A tryptophan on one of the target's helices marks one end of this binding site, with a phenylalanine and a lysine nearby. The rest of the surface mixes hydrophobic patches with charged and polar side chains. The target is a GST C-terminal domain-containing protein from Alphaproteobacteria, and the 72-residue minibinder meets it mainly through its own second helix.

Target sequence: MLPADARLRARARETSRFHDTRLEPLLRGCFAHVAPATRDLEIVSANLSLLEKRLGQLALMVAPSPLLFGDQLTITDCGFVPSFALMKTLSGVFDFDLKMPQKLADYESALTAHPSVAAHNTAYYAALEAWVASKFA

Starting binder: FEEELRAFARELRKMFGDEEIEPAYFLYYLAKFIVLFSLFKSNSDLSDEEIYEVVFEILKEEIQEMMEEKRQ

Predicted starting complex, target first:
Amino acid sequence: MLPADARLRARARETSRFHDTRLEPLLRGCFAHVAPATRDLEIVSANLSLLEKRLGQLALMVAPSPLLFGDQLTITDCGFVPSFALMKTLSGVFDFDLKMPQKLADYESALTAHPSVAAHNTAYYAALEAWVASKFA
Amino acid sequence: FEEELRAFARELRKMFGDEEIEPAYFLYYLAKFIVLFSLFKSNSDLSDEEIYEVVFEILKEEIQEMMEEKRQ
Repeated sequence: MLPADARLRARARETSRFHDTRLEPLLRGCFAHVAPATRDLEIVSANLSLLEKRLGQLALMVAPSPLLFGDQLTITDCGFVPSFALMKTLSGVFDFDLKMPQKLADYESALTAHPSVAAHNTAYYAALEAWVASKFA
Repeated sequence: FEEELRAFARELRKMFGDEEIEPAYFLYYLAKFIVLFSLFKSNSDLSDEEIYEVVFEILKEEIQEMMEEKRQ
């Protein structure tokens, strides 16, 4: 019991740290480039290509079933909610074909369908689209 | 719930300070707050005020670290 719980908690912390330090900064690094006037496509392409590589690494670390740690939403899942939305929005802005391992694409689908996420996710996507539009003025 | 979201938005703006910050940073933490709040609301008997305190503590250090990195 305790070793299994401790191992699960360690995996949750490891996954959260990977998201927070290896994935999310690459998305943040693209924010200044959304406006055409300040866009450097070499930096964007480098960030999104590295993001693809790190998604491949994440796929080796996790086994969603259907969420990261089973059927129940956990704190670890919550950071991926806005990050997946940003991945989709920014890939569209930059016309970048962001390749997602199937395991993670299935996880994203399950996460966005979860009642606690779905209730609010449409508003977040709308806000992101409004933000993008404001940069093209 | 709306009171807690407004309180978080005010605290987030305070942590951003007078810096010109891309709205996408603000939107990211609002979205994360909302999902975390919904998680605790569904999985505990905590009051909205108690949930706010827990979620704010989770996010506060993360936001402060992000703001410090931007200033560097």

All structures and binding outcomes here are computed predictions, and none has been measured.

## Glu61 to Gln

Does changing the binder's Glu61 to Gln damage the interface? No, predicted binding improves. Neither side chain at this helix 3 position keeps a contact with the target, so the contacts don't explain why removing the charge helps. This variant becomes the working design.

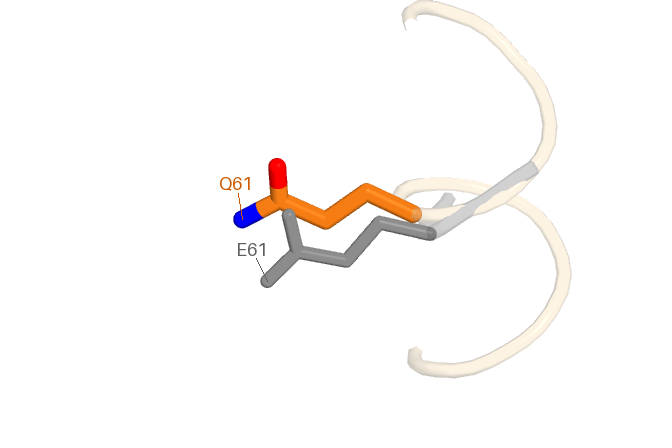
Glu61 to Gln, with the old side chain gray and the new one orange; target residues, blue in close-ups, are too distant to appear here. The close-ups each come from a single predicted structure, whose polar contacts are dashed; the text counts only contacts that most of the models share.

## Ala24 to Val

How does Ala24 to Val alter recognition of the target? Predicted recognition worsens sharply. Ala24, early in helix 2, rests against the target's Phe31 and Trp131. Valine meets the same two rings, which suggests that its extra methyl groups crowd a space alanine already fills.

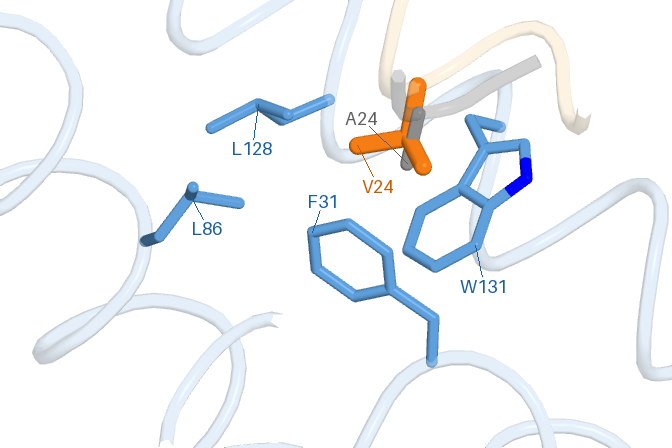
Ala24 to Val, beside target Phe31, Leu86, Leu128 and Trp131.

## Ser38 to Ala

Would the Ser38 to Ala variant bind more weakly than the working design, or more strongly? Much more weakly, by prediction. On helix 2, Ser38 lies against the target's Ser116 and hydrogen-bonds to it. Alanine has no hydroxyl and only grazes that residue, so the missing polar contact is the likely cost.

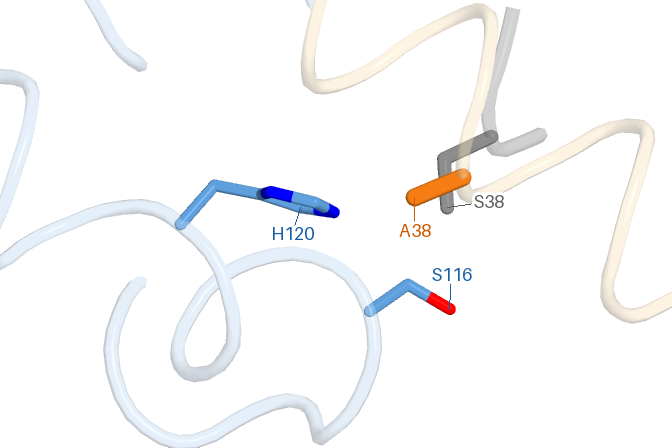
Ser38 to Ala, with target Ser116 and His120.

## Ala31 to Thr

Does Ala31 to Thr harm the interface? Yes, binding is expected to suffer. Both residues sit against the target's Tyr124 from the middle of helix 2. Threonine gains no partner, and its branched side chain may fit less comfortably there, as well as being less suited to a helix.

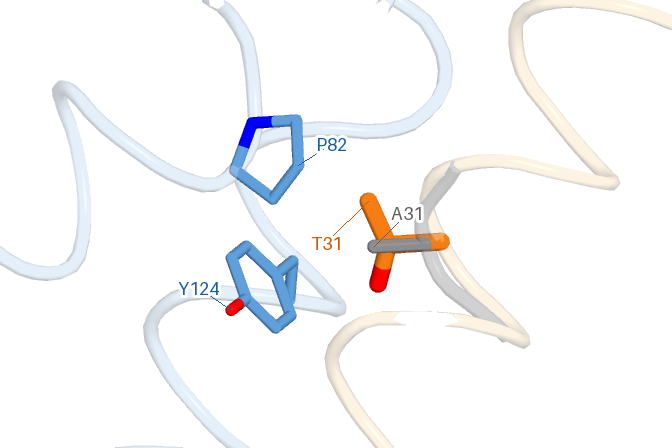
Ala31 to Thr, near target Pro82 and Tyr124.

## Ala24 to Thr

What does Ala24 to Thr do to recognition? It is predicted to become far worse. Alanine nestles against target Phe31 and Trp131, but the threonine variant cannot be placed reliably, so its contacts are unknown. Threonine is shaped much like valine, making crowding a plausible cause again.

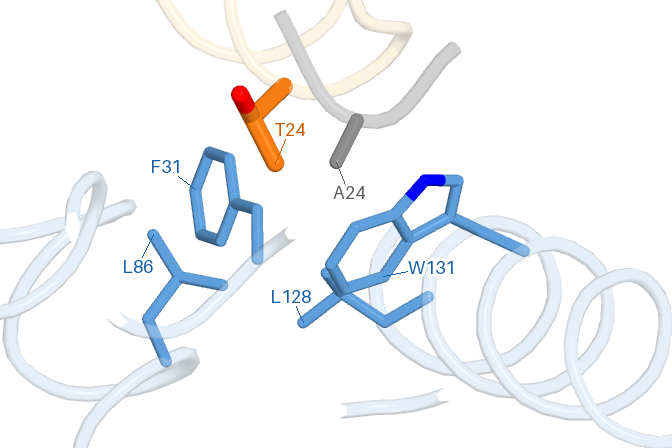
Ala24 to Thr, with target Phe31, Leu86, Leu128 and Trp131.

## Tyr28 to Phe and Phe40 to Ile

Would Tyr28 to Phe together with Phe40 to Ile weaken or strengthen binding? The prediction is weaker binding. Both positions are on helix 2. Phe28 keeps tyrosine's packing against target Glu24, Pro82 and Leu86, while Ile40 gives up the contacts with target Met1 and Ile75. The bond from binder Ser38 to target Ser116 also goes. Lost packing at position 40 is a reasonable suspect, but this variant cannot separate the two mutations.

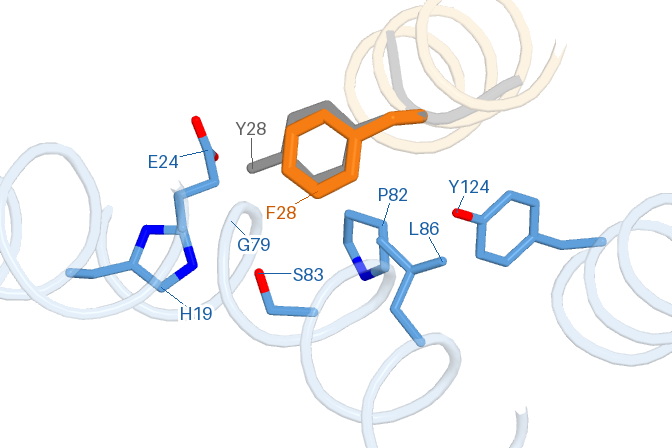
Tyr28 to Phe, with target residues including Glu24, Pro82 and Leu86.

## Tyr28 to Phe and Val35 to Ala

Does pairing Tyr28 to Phe with Val35 to Ala hurt the interface? Yes, modelled binding declines. The ring at 28 again keeps its neighbours. Further along helix 2, Val35 touches target Cys78 and Val81, whereas alanine reaches only Cys78. Binder Ser38 also loses its bond to target Ser116. Thinner hydrophobic packing may be responsible, though the result belongs to the pair.

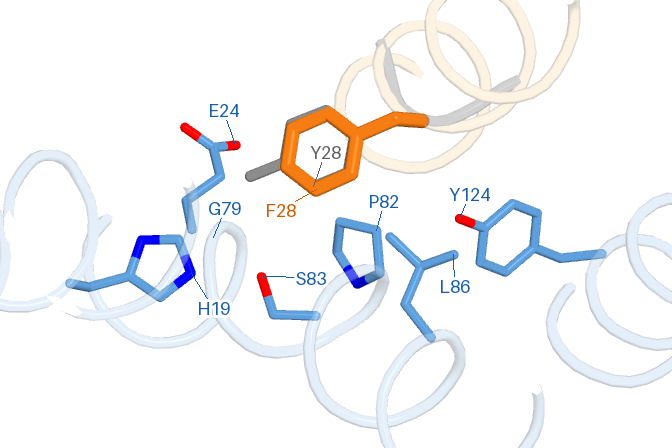
Tyr28 to Phe, facing target Glu24, Pro82, Ser83 and Leu86.

## Ala24 to Gly and Phe40 to Tyr

How do Ala24 to Gly and Phe40 to Tyr change recognition? Together they worsen it in the prediction. Glycine only brushes target Phe31 and Trp131, and Tyr40 loses target Met1 and hardly reaches Ile75. Binder Glu22 loses its hydrogen bond to Trp131, although binder Leu27 now touches that ring, and Ser38 switches its bond from target Ser116 to His120. Both mutated positions loosen, so either could contribute.

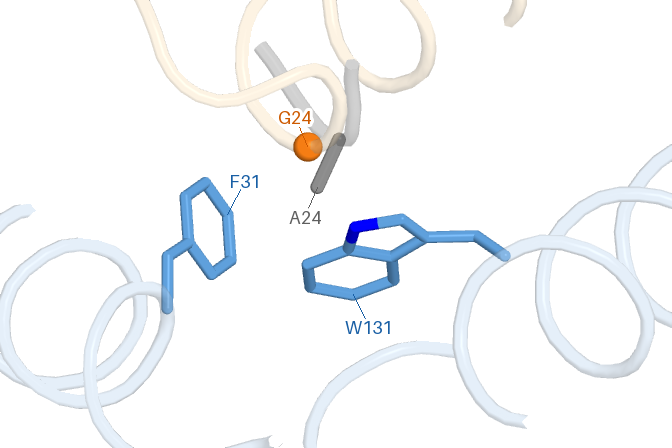
Ala24 to Gly, beside target Phe31 and Trp131.

## Glu22 to Lys

Is the Glu22 to Lys variant a weaker binder or a stronger one? It is computed to be far weaker. From the loop before helix 2, Glu22 forms a hydrogen bond with target Trp131 and a salt bridge with Lys135. The variant has no dependable bound structure, but lysine cannot accept that hydrogen bond and would probably repel Lys135.

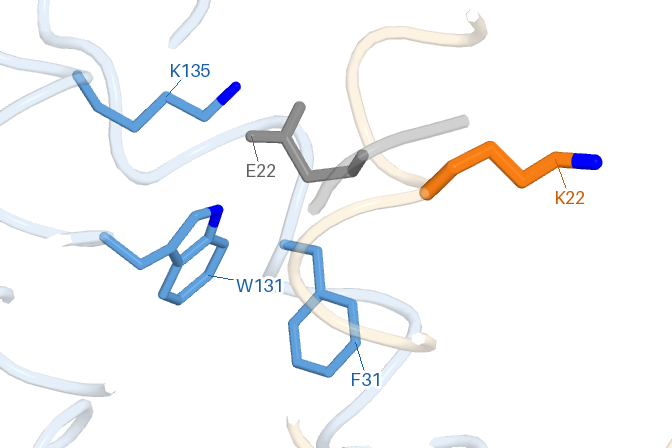
Glu22 to Lys, with target Phe31, Trp131 and Lys135.

## Lys32 to Ile

Is Lys32 to Ile damaging to the interface? Yes, predicted binding drops. This helix 2 lysine lies against target Gly79. Isoleucine meets Pro82 instead, and the bond between binder Ser38 and target Ser116 disappears. With the target's Asp20 and Glu24 nearby, a long, positive side chain probably suits this spot better than a branched hydrocarbon.

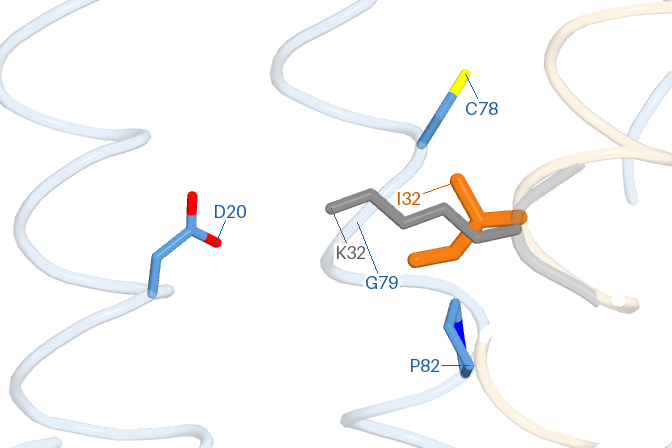
Lys32 to Ile, among target Asp20, Cys78, Gly79 and Pro82.

## Tyr28 to Glu and Tyr29 to His

What happens to recognition with Tyr28 to Glu and Tyr29 to His? Modelled recognition falls steeply. Glu28 still touches target Glu24 and Pro82, but loses Leu86 and puts a negative charge beside that of Glu24. Next door on helix 2, His29 drops tyrosine's faint contact with target Arg28. That arginine also loses its packing with binder Met66 and its salt bridge with Glu69. Repulsion and the disturbance around Arg28 may both matter.

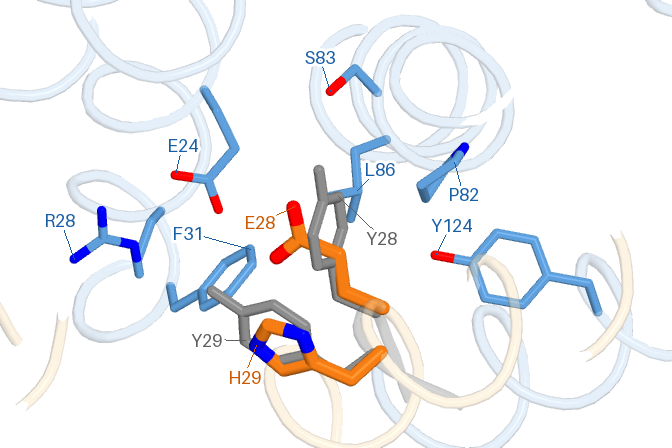
Tyr28 to Glu and Tyr29 to His, with target residues including Glu24, Arg28 and Pro82.

## Leu27 to Ile

Would Leu27 to Ile loosen or tighten binding? It is predicted to loosen it greatly. Leucine on helix 2 contacts target Ala127, and isoleucine contacts both Ala127 and Leu128, so the contacts alone don't explain the loss. Branching closer to the backbone may disturb how the helix sits.

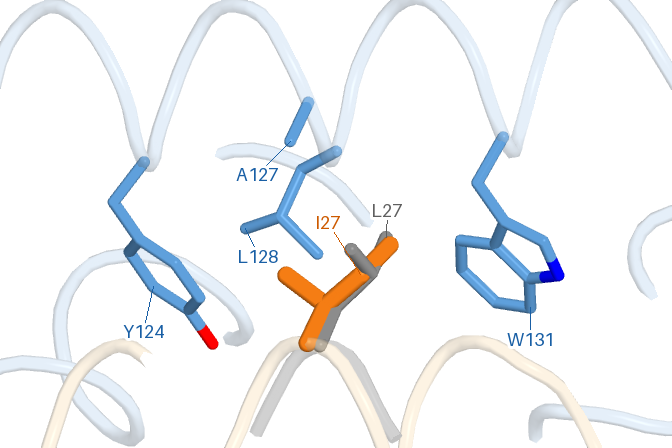
Leu27 to Ile, against target Tyr124, Ala127, Leu128 and Trp131.

## Glu62 to Pro

Does Glu62 to Pro impair the interface? No, binding is expected to benefit. Glu62 on helix 3 sits close to the target's Asp20, another negative charge, while proline makes no lasting target contact. Binder Lys32 gains a salt bridge to target Glu24 and packing against Pro82, and binder Tyr28 gains a hydrogen bond to target Ser83, although Ser38 loses its bond to Ser116.

Relief of repulsion is a plausible reason, but proline may also reshape the helix. The mutation joins Gln61 in the working design.

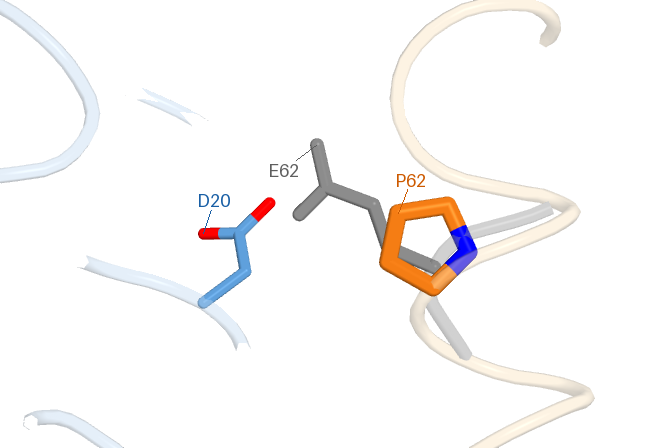
Glu62 to Pro, near target Asp20.

## Tyr28 to Phe

How does Tyr28 to Phe alone affect recognition? Predicted recognition is about the same. Phenylalanine keeps the packing against target Glu24, Pro82 and Leu86 but lacks tyrosine's hydrogen bonds to Glu24 and Ser83, suggesting that those bonds add little. The working design keeps tyrosine.

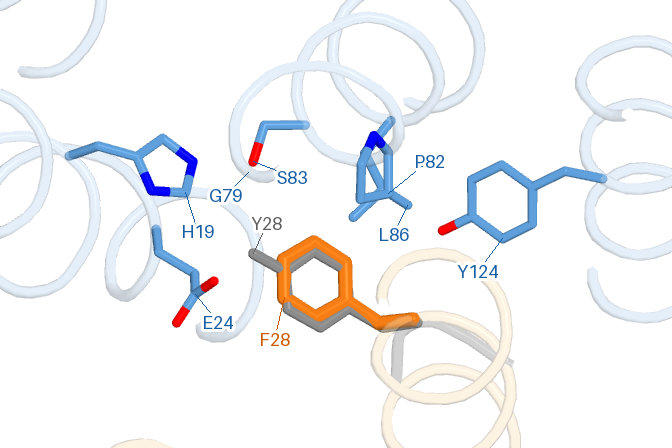
Tyr28 to Phe, surrounded by target residues including Glu24, Pro82, Ser83 and Leu86.

## Ala31 to Ser

Would the Ala31 to Ser variant bind more weakly or more strongly? Probably neither, as the predictions are roughly equal. Serine keeps the contact with target Tyr124, adds Pro82 and hydrogen-bonds to His120. Binder Ser38 regains its bond to target Ser116, while Tyr28 loses its bond to Ser83. These gains and losses may cancel, and the mutation is not carried forward.

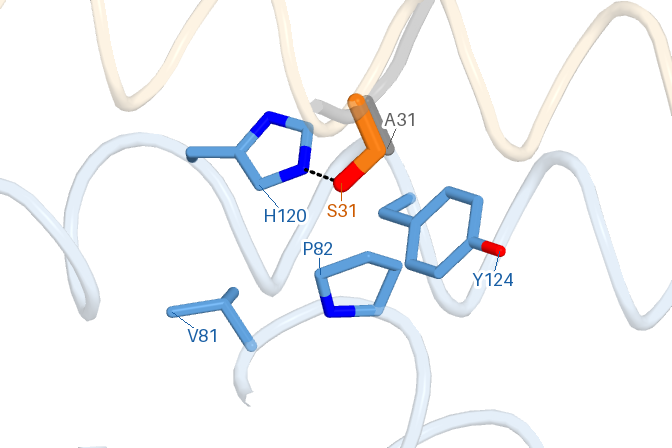
Ala31 to Ser, with target Val81, Pro82, His120 and Tyr124.

## Tyr28 to Ser and Ile34 to Ser

Do Tyr28 to Ser and Ile34 to Ser together damage the interface? No, computed binding improves, and both are kept. Ser28 gives up the hydrogen bonds to target Glu24 and Ser83 and only skims Pro82, Leu86 and Tyr124. Ser34, also on helix 2, retains isoleucine's contact with target His120 and adds a backbone hydrogen bond to it.

Elsewhere, binder Phe1, Leu27 and Ser38 gain packing against target His120, Tyr124 and Ser116, respectively. Binder Lys32 loses a salt bridge to target Asp20, and Leu39 and Phe40 lose touch with target Cys78 and Met1. Smaller side chains may let the binder settle toward the His120 helix, but neither mutation can be credited alone.

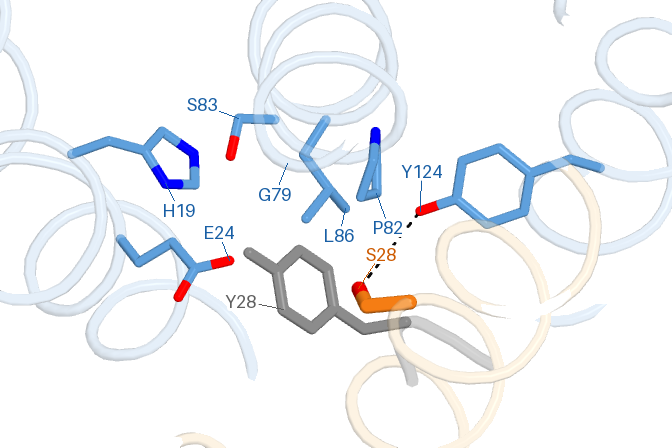
Tyr28 to Ser, with target residues including Glu24, Pro82, Leu86 and Tyr124.

## What the target wants

The best design combines Tyr28 to Ser, Ile34 to Ser, Glu61 to Gln and Glu62 to Pro. Its interface is confidently modelled, and its predicted binding is far better than the starting binder's.

Final binder: FEEELRAFARELRKMFGDEEIEPAYFLSYLAKFSVLFSLFKSNSDLSDEEIYEVVFEILKQPIQEMMEEKRQ

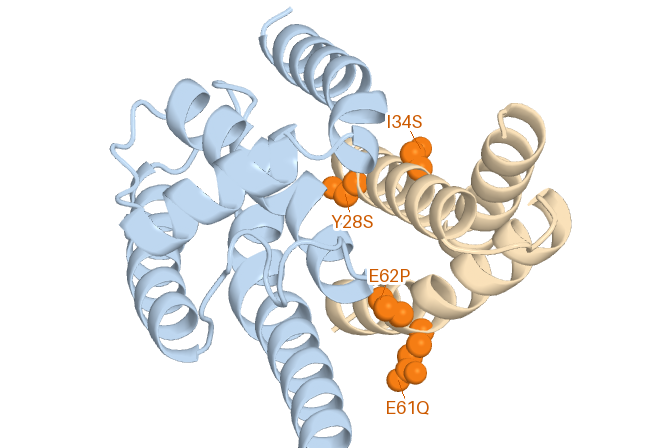
The final complex, with the target pale blue, the binder pale orange and the mutated side chains as orange spheres.

The predictions favor a close fit around the target's Trp131 and its neighbours: glutamate at binder position 22 to reach Trp131 and Lys135, alanine at 24 and leucine at 27. Position 31 does best small, as alanine or serine. Side chains that branch next to the backbone fare poorly at 24, 27 and 31.

Further along helix 2, they favor lysine at 32 near the target's acidic residues, and serine at 38, whose hydroxyl can reach Ser116 or His120. Hydrophobic Val35, Leu36, Leu39 and Phe40 cover the patch around target Ile75 and Cys78, though 35 and 40 are tested only in paired mutations, and 36 and 39 not at all. Position 28 can do without a ring, at least when 28 and 34 are both serine.

Finally, the predictions favor keeping like charges apart. That means avoiding a positive residue near the target's Lys135, and negative ones beside its Asp20 and probably Glu24.